Interviewer: The target is a bacterial CopG family transcriptional regulator: MEKRIGVVGIIVENRLENAPKVNAILSHHASMILGRMGIPDRERDLGLIALVIEGTTDEIGALTGKLGALPGVTVKTALAPPKGEKKK

The starting nanobody is: QVQLQESGGGTVQPGGSLKLSCSAAPERINDRFSVGWFRQAPGQEREFVAGIRGRGGSTYYADSVKGRFTISRDNAMNAVYLQMNSVKAEDTAVYYCAAYAALNWNFRSDEAFYWGQGTQVTVSS

Computed backbone of the complex, before any changes:
Amino acid sequence: MEKRIGVVGIIVENRLENAPKVNAILSHHASMILGRMGIPDRERDLGLIALVIEGTTDEIGALTGKLGALPGVTVKTALAPPKGEKKK
Amino acid sequence: QVQLQESGGGTVQPGGSLKLSCSAAPERINDRFSVGWFRQAPGQEREFVAGIRGRGGSTYYADSVKGRFTISRDNAMNAVYLQMNSVKAEDTAVYYCAAYAALNWNFRSDEAFYWGQGTQVTVSS
Repeated sequence: MEKRIGVVGIIVENRLENAPKVNAILSHHASMILGRMGIPDRERDLGLIALVIEGTTDEIGALTGKLGALPGVTVKTALAPPKGEKKK
Repeated sequence: QVQLQESGGGTVQPGGSLKLSCSAAPERINDRFSVGWFRQAPGQEREFVAGIRGRGGSTYYADSVKGRFTISRDNAMNAVYLQMNSVKAEDTAVYYCAAYAALNWNFRSDEAFYWGQGTQVTVSS
């Protein structure tokens, strides 16, 4: 299976309830997360998380699907094109 | 699914040395994760001690331990070590290792994926 590399943006509302749930999901998938940065926006009561990820489309879908199923959590993904490695 | 385990804690006299180890199972941590060491003394908040990135092996130290402690990684042993030299009474604490994404370098406690259970270091005269 081909691994894809990309980024995932996560916006976490209702941080008191959702942050522990989001963190548990991220830890479960930690092997595919190459980079993680979080910044709170206290004025809007939001958590902002950026991930650099590498995984198969099934693995990425499992992560983003779990996150997106949480009420008040928004998830967006951008993947690098797959064809850049064919010249080697 | 990674279990971190610290070892090597114990009692040491001021000025002495101690070597702590952080290992993981079932997955390897040396290539996939950045690893940080933290410590917590009674009545205090947990504080950063030292860290090593998964990629490139860059090392980072709190000012309070620079020149005395050395963090290192051994890929063959699947372990990260904290060599504690010239220890002082204020180094007495429970020491924890934590695993982070391989590209992380800031070692924020709220961004760790996994924490170990801790190992006690006591510096007594």

Designer: Every structure and binding outcome here comes from a model's predictions rather than from measurement.

Interviewer: Numbering sequentially along each chain, the first step changes the binder's arginine 32 to lysine and aspartate 110 to tyrosine. What happens?

Designer: Predicted affinity increases, and this becomes the parent sequence. In CDR1, Lys32 gives up the arginine's contact with target Ser31. In CDR3, Asp110 only grazes target Arg36, whereas Tyr110 rests against target Gly38. A flat ring may suit the backbone that glycine leaves exposed, though either substitution could account for the gain.

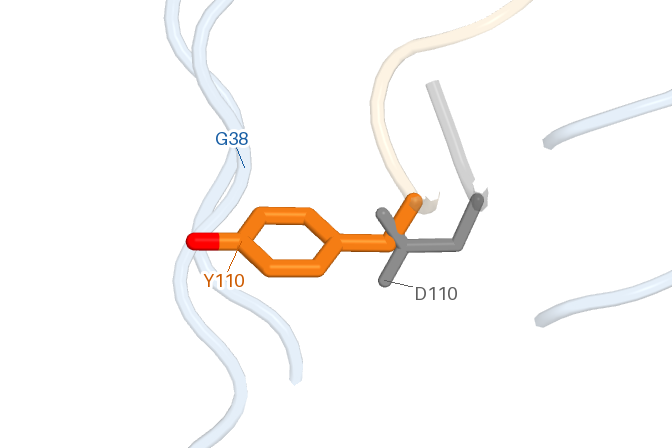
Aspartate 110 to tyrosine beside target Gly38, with the old side chain gray, the new one orange and the target blue. Each close-up shows one of several predicted models, with close polar atoms joined by dashes; the text counts only contacts that most of the models share.

Interviewer: Next, in CDR3, alanine 101 to threonine and leucine 103 to tyrosine?

Designer: The variant is far less likely to bind, by the model, which cannot place it reliably. In the parent sequence, Ala101 sits against target Ile33, Leu34 and Gly35, while Leu103 touches target Leu34 and hydrogen bonds with it, backbone to backbone. Larger side chains may disrupt that close approach to the target's strand.

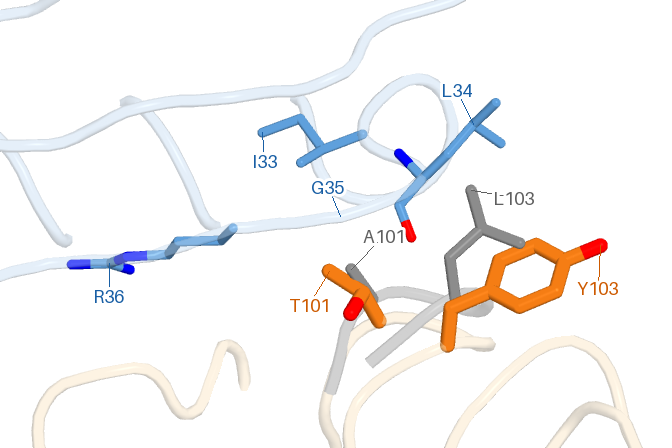
Alanine 101 to threonine and leucine 103 to tyrosine, with target Ile33, Leu34, Gly35 and Arg36.

Interviewer: What about phenylalanine 113 to tyrosine with tyrosine 114 to lysine?

Designer: Predicted affinity decreases sharply, and no dependable pose emerges. The binder's Phe113 nestles among target Leu26, Ser27, Ala30, Ile33 and Arg36, and Tyr114 lies over Ser27 and Ala30 of the target helix. Adding a hydroxyl and a charge to this largely nonpolar contact could be costly.

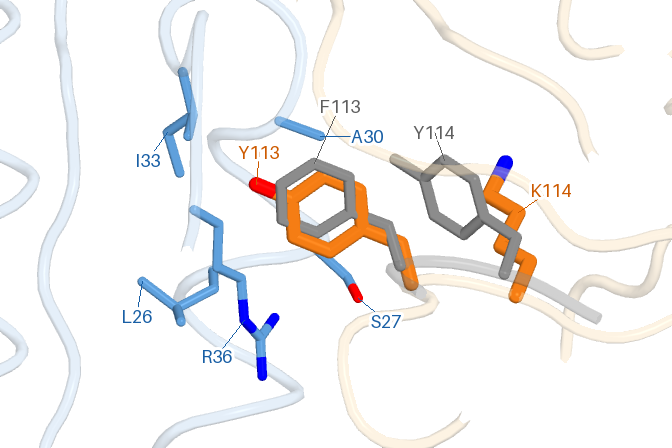
Phenylalanine 113 to tyrosine and tyrosine 114 to lysine, with target Leu26, Ser27, Ala30, Ile33 and Arg36.

Interviewer: And arginine 55 to tryptophan, in CDR2, with tyrosine 114 to leucine?

Designer: The pair is predicted to destabilize the complex severely, leaving its arrangement uncertain. Tryptophan cannot reproduce Arg55's salt bridge to target Glu54. Leucine lacks both Tyr114's flat ring and the hydroxyl that can reach target Ser27's backbone. Either loss might matter.

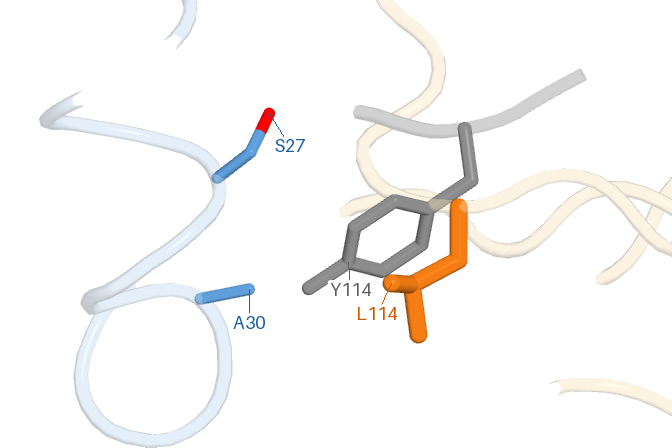
Tyrosine 114 to leucine beside target Ser27 and Ala30.

Interviewer: How do alanine 101 to methionine and tyrosine 110 to arginine fare?

Designer: Binding becomes much less likely, by the model, with no trustworthy pose. Methionine may be too long for Ala101's place against target Ile33 through Gly35, and arginine removes the ring resting on target Gly38. The parent sequence still carries only the first step's substitutions.

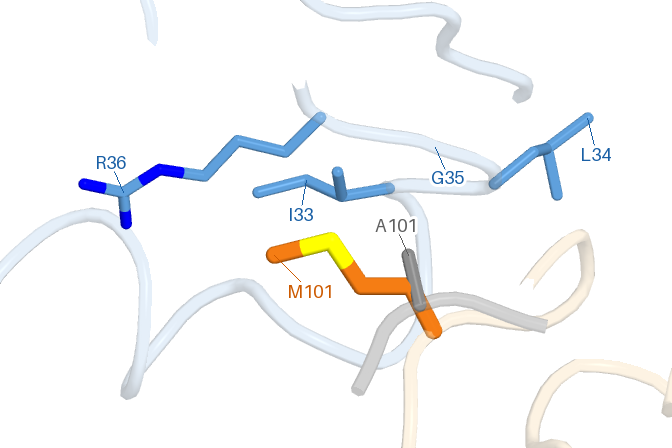
Alanine 101 to methionine, with target Ile33, Leu34, Gly35 and Arg36.

Interviewer: Then tyrosine 110 to tryptophan and tyrosine 114 to phenylalanine?

Designer: These are predicted to stabilize the complex, and both enter the parent sequence. Trp110 keeps the contact with target Gly38 and adds a hydrogen bond to its backbone, presumably through the indole NH. Phe114 still covers target Ser27 and Ala30 but loses the hydrogen bond to Ser27. That bond appears dispensable here, although the step doesn't separate the two contributions.

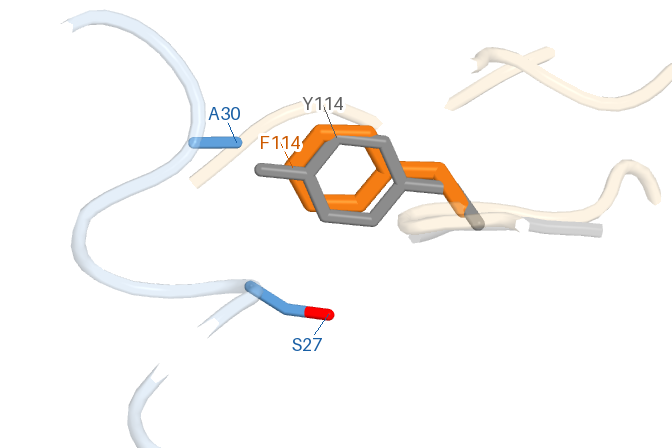
Tyrosine 114 to phenylalanine beside target Ser27 and Ala30.

Interviewer: What follows from serine 58 to glycine, in CDR2, and asparagine 106 to glycine, in CDR3?

Designer: A large decrease in predicted affinity. Neither position holds a lasting contact with the target before or after, but the backbone hydrogen bond between binder Ala102 and target Leu34 disappears. Glycines may loosen the loops, though the contacts alone explain little.

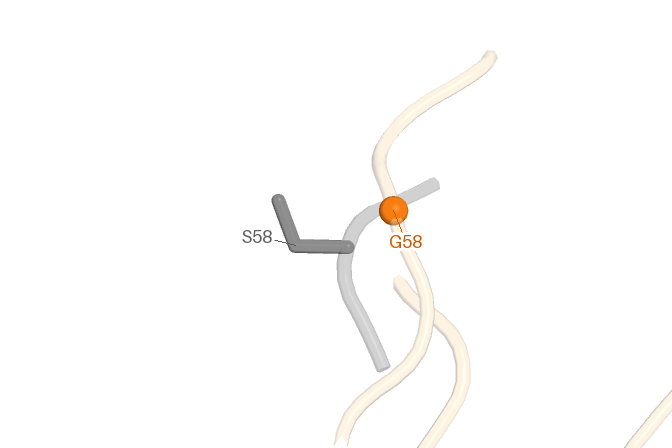
Serine 58 to glycine, with no target residue near enough to draw.

Interviewer: Suppose we take arginine 55 to proline and phenylalanine 114 to tyrosine.

Designer: Predicted affinity decreases, so the parent sequence stays. Arg55, which in this parent merely brushes target Leu34, gives way to a proline with no persistent contact. Tyr114 regains its hydrogen bond to target Ser27, while binder Ala102 loses its bond to target Leu34. Proline could reshape CDR2, but its effect isn't isolated.

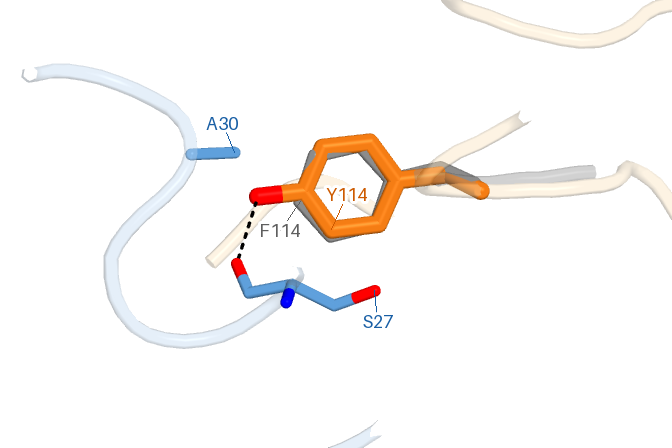
Phenylalanine 114 to tyrosine beside target Ser27 and Ala30.

Interviewer: What do alanine 101 to isoleucine and phenylalanine 114 to methionine do?

Designer: By the model, they make binding far less likely, and the pose is unresolved. Branched isoleucine may crowd target Ile33 through Gly35, where alanine needs room for only a methyl group. Methionine keeps position 114 hydrophobic but offers no ring to target Ser27 and Ala30.

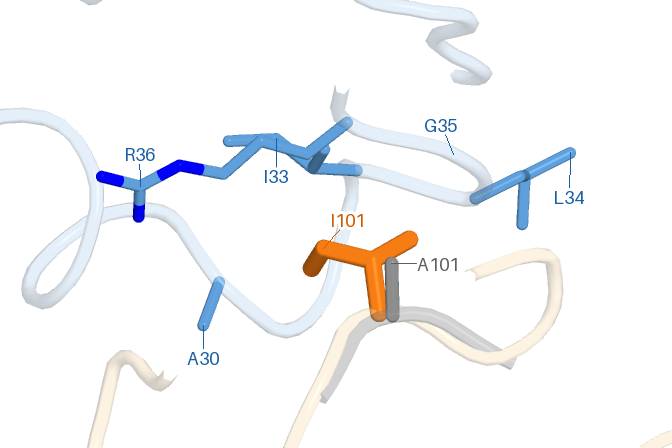
Alanine 101 to isoleucine, laid onto the earlier design's pose, with target Ala30, Ile33, Leu34, Gly35 and Arg36.

Interviewer: And alanine 112 to glutamate with phenylalanine 113 to methionine?

Designer: Predicted affinity decreases steeply, with no convincing placement. Binder Ala112 only skims target Arg36, so a glutamate there might in principle pair with it, but no benefit shows. Flexible methionine may fill the space between the target's helix and strand less well than Phe113's rigid ring.

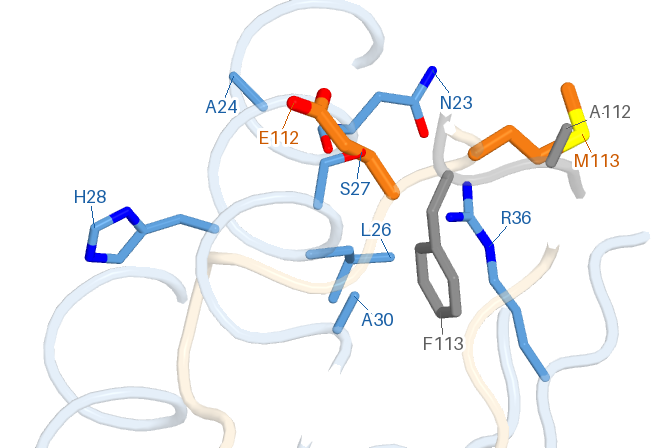
Phenylalanine 113 to methionine and alanine 112 to glutamate, laid onto the earlier design's pose, with target Asn23, Ala24, Leu26, Ser27, His28, Ala30 and Arg36.

Interviewer: How about asparagine 104 to tyrosine and phenylalanine 113 to isoleucine?

Designer: The model predicts a strongly destabilized complex and settles on no pose. In the parent sequence, Asn104 hydrogen bonds to target Arg36's backbone, a reach that suits a short amide better than a long tyrosine. Isoleucine, like methionine, may be hydrophobic enough for position 113 yet poorly shaped.

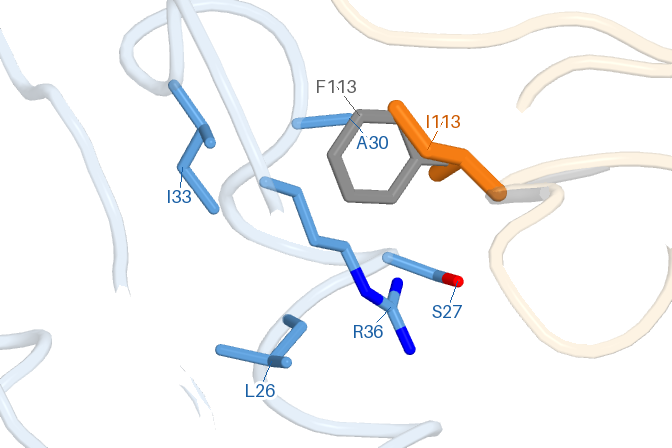
Phenylalanine 113 to isoleucine, laid onto the earlier design's pose, with target Leu26, Ser27, Ala30, Ile33 and Arg36.

Interviewer: Next, alanine 101 to histidine and phenylalanine 114 to lysine?

Designer: This variant is much less likely to bind, by the model, and its position is unclear. Histidine brings bulk to the close contact with target Ile33 through Gly35, and lysine replaces the ring over target Ser27 and Ala30 with a charged chain. Threonine, methionine, isoleucine and histidine at 101 all accompany large losses, suggesting limited room, though each comes with another substitution.

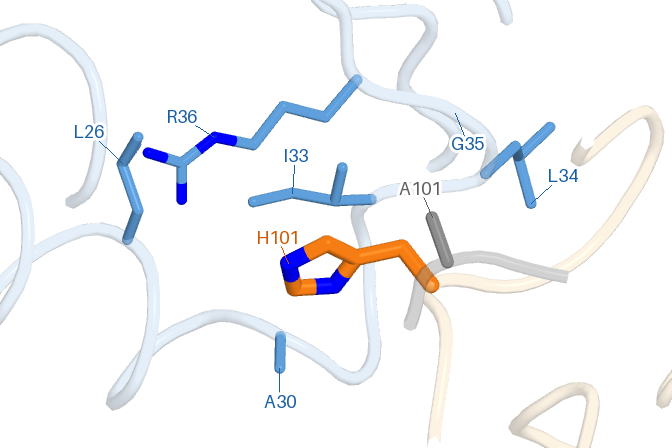
Alanine 101 to histidine, with target Leu26, Ala30, Ile33, Leu34, Gly35 and Arg36.

Interviewer: What of leucine 103 to asparagine with phenylalanine 114 to tyrosine?

Designer: Predicted affinity decreases greatly. Asn103 keeps the backbone pairing with target Leu34 and adds a hydrogen bond, but loses leucine's nonpolar contact. Tyr114 again bonds to target Ser27. Meanwhile, binder Ala101 and Ala102 lose their contacts with target Leu34, and binder Asn104 loses its bond to target Arg36. The new hydrogen bonds seem not to repay a poorer fit along the strand.

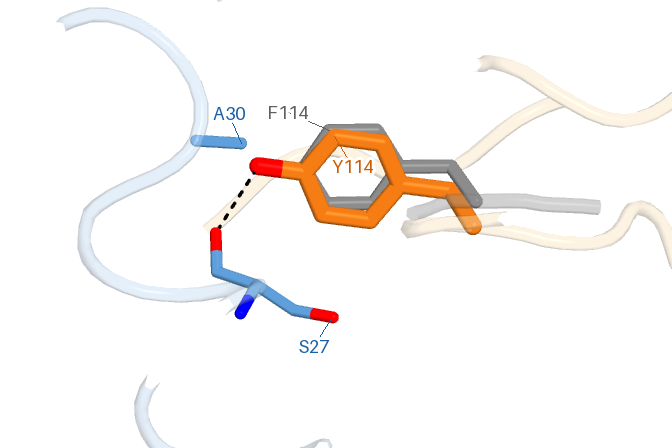
Phenylalanine 114 to tyrosine, shown with target Ser27 and Ala30.

Interviewer: And the binder's phenylalanine 33 to valine, in CDR1, with asparagine 104 to tyrosine?

Designer: Together they are predicted to destabilize the complex heavily, and no reliable pose remains. Binder Phe33 leans on target Ala30, which valine may be too short to reach. Tyrosine again replaces the amide that bonds to target Arg36, so both changes put existing contacts at risk.

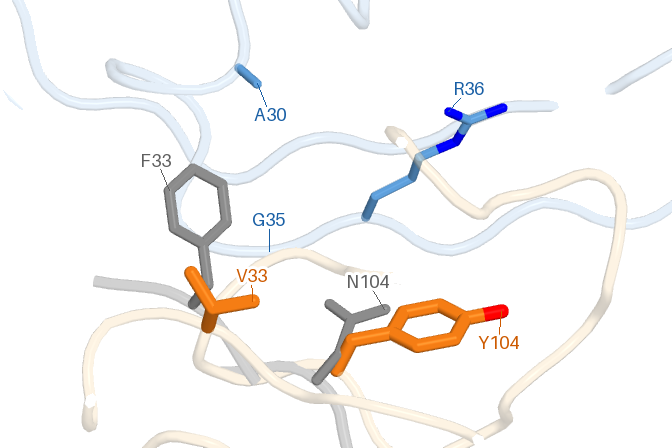
Asparagine 104 to tyrosine and phenylalanine 33 to valine, with target Ala30, Gly35 and Arg36.

Interviewer: What happens with leucine 103 to threonine and arginine 108 to threonine?

Designer: The modelled affinity decreases markedly. Thr103 hydrogen bonds to target Leu34's backbone but loses both the backbone pairing and the nonpolar contact. Thr108 drops the arginine's faint touch on target Met37 and Gly38, and binder Asn104 again lets go of target Arg36. As with asparagine at 103, this suggests leucine helps seat the neighboring loop.

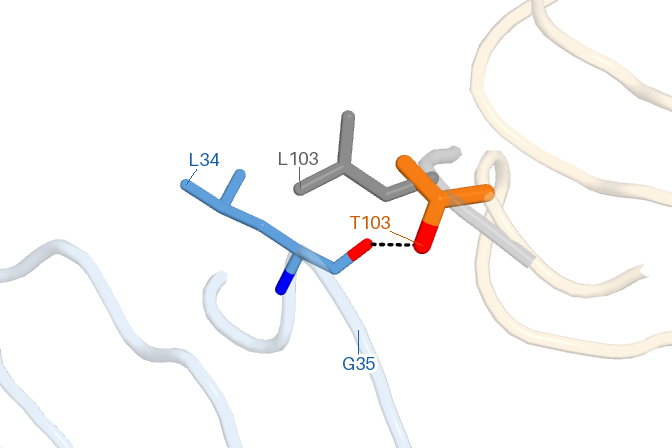
Leucine 103 to threonine beside target Leu34 and Gly35.

Interviewer: Then arginine 108 to tyrosine and phenylalanine 114 to glycine?

Designer: Binding is far less likely, by the model. Neither new residue keeps a stable contact with the target. Glycine removes the ring covering target Ser27 and Ala30 and frees the backbone, a plausible cause, although Arg108's light contact with target Met37 and Gly38 goes too.

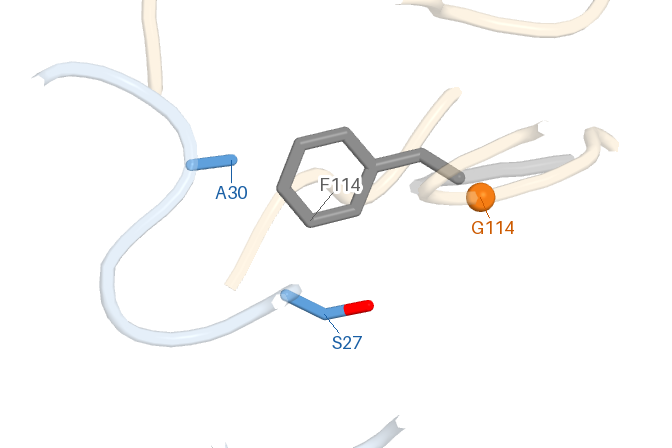
Phenylalanine 114 to glycine beside target Ser27 and Ala30.

Interviewer: What if arginine 108 to tyrosine comes with alanine 102 to phenylalanine?

Designer: Predicted affinity again decreases substantially. Phe102 retains the backbone bond to target Leu34, but its ring gains no contact, and Tyr108 stays disengaged. The contacts don't explain so large a loss. Every replacement of binder Arg108 accompanies one, so it may matter more than its slight contact implies.

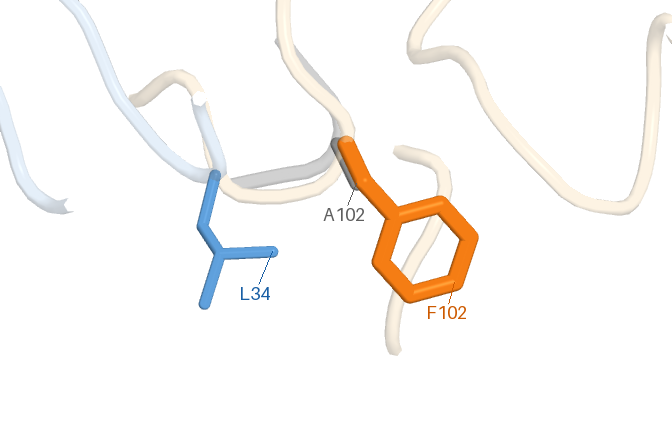
Alanine 102 to phenylalanine beside target Leu34.

Interviewer: How do tryptophan 110 to glutamine and phenylalanine 114 to tyrosine compare?

Designer: They are predicted to destabilize the complex. Gln110 only grazes target Arg36, losing tryptophan's ring contact and hydrogen bond with target Gly38. Tyr114 recovers its bond to target Ser27, evidently without making up the difference. This fits a preference for an aromatic residue at 110.

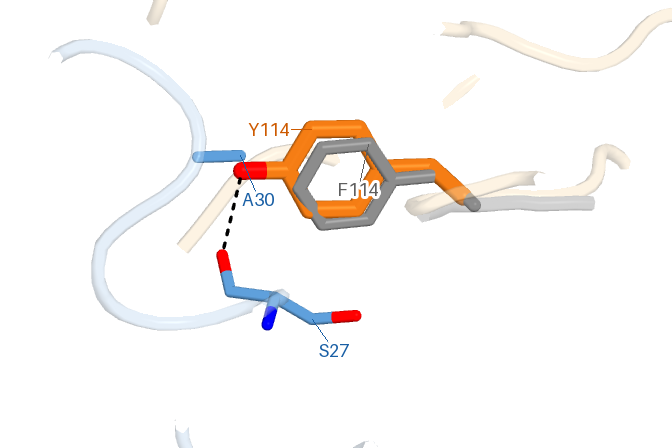
Phenylalanine 114 to tyrosine, with target Ser27 and Ala30.

Interviewer: And tyrosine 100 to phenylalanine with asparagine 106 to serine?

Designer: Predicted affinity is essentially unchanged, and the parent sequence is kept. Neither CDR3 position engages the target consistently, before or after. Binder Ala102's bond to target Leu34 disappears here as well, so losing it is unlikely by itself to explain the earlier decreases.

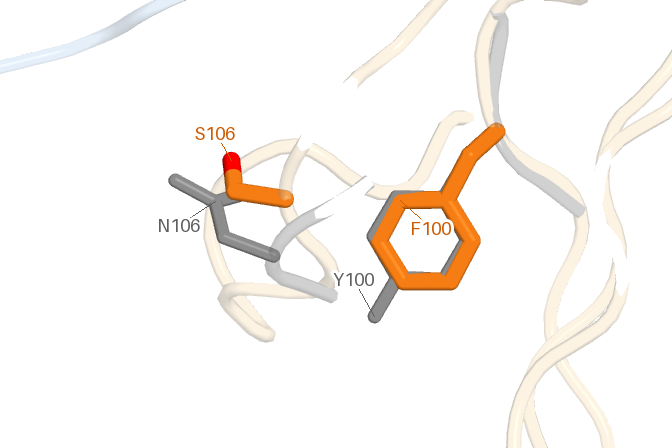
Tyrosine 100 to phenylalanine and asparagine 106 to serine, with no target residue near enough to draw.

Interviewer: Which design is best overall?

Designer: The one from the sixth step, carrying Lys32, Trp110 and Phe114. Its predicted affinity is far higher than the starting nanobody's, though the model is only moderately confident of the interface.

Its sequence is: QVQLQESGGGTVQPGGSLKLSCSAAPERINDKFSVGWFRQAPGQEREFVAGIRGRGGSTYYADSVKGRFTISRDNAMNAVYLQMNSVKAEDTAVYYCAAYAALNWNFRSWEAFFWGQGTQVTVSS

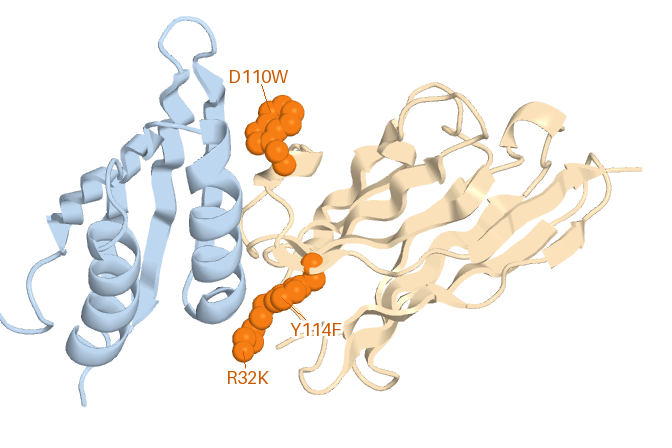
The whole final complex, with the target pale blue, the binder pale orange and the side chains that differ from the start as orange spheres.

Interviewer: What does this target want from a binder?

Designer: The predictions favor a CDR3 that follows the target's strand and covers the adjoining helix. Along the strand, they favor small Ala101, backbone pairing with target Leu34 through positions 102 and 103, nonpolar Leu103, and Asn104's short amide for target Arg36. Trp110 offers a ring and a hydrogen bond to target Gly38, while Glu111 bonds to the same backbone and lies against target Arg36 and Met37.

At the helix, they favor aromatic rings: binder Phe113 among target Leu26, Ser27, Ala30, Ile33 and Arg36, Phe114 over target Ser27 and Ala30, and binder Phe33 against target Ala30.

They disfavor added bulk at binder positions 101 to 104, polar replacements for Leu103, any tested replacement for Phe113 or Arg108, losing the ring at 33, 110 or 114, and the pair of glycines at 58 and 106. Since substitutions always come in pairs, these preferences are inferences, but in these predictions an extra hydrogen bond is a poor trade for close packing.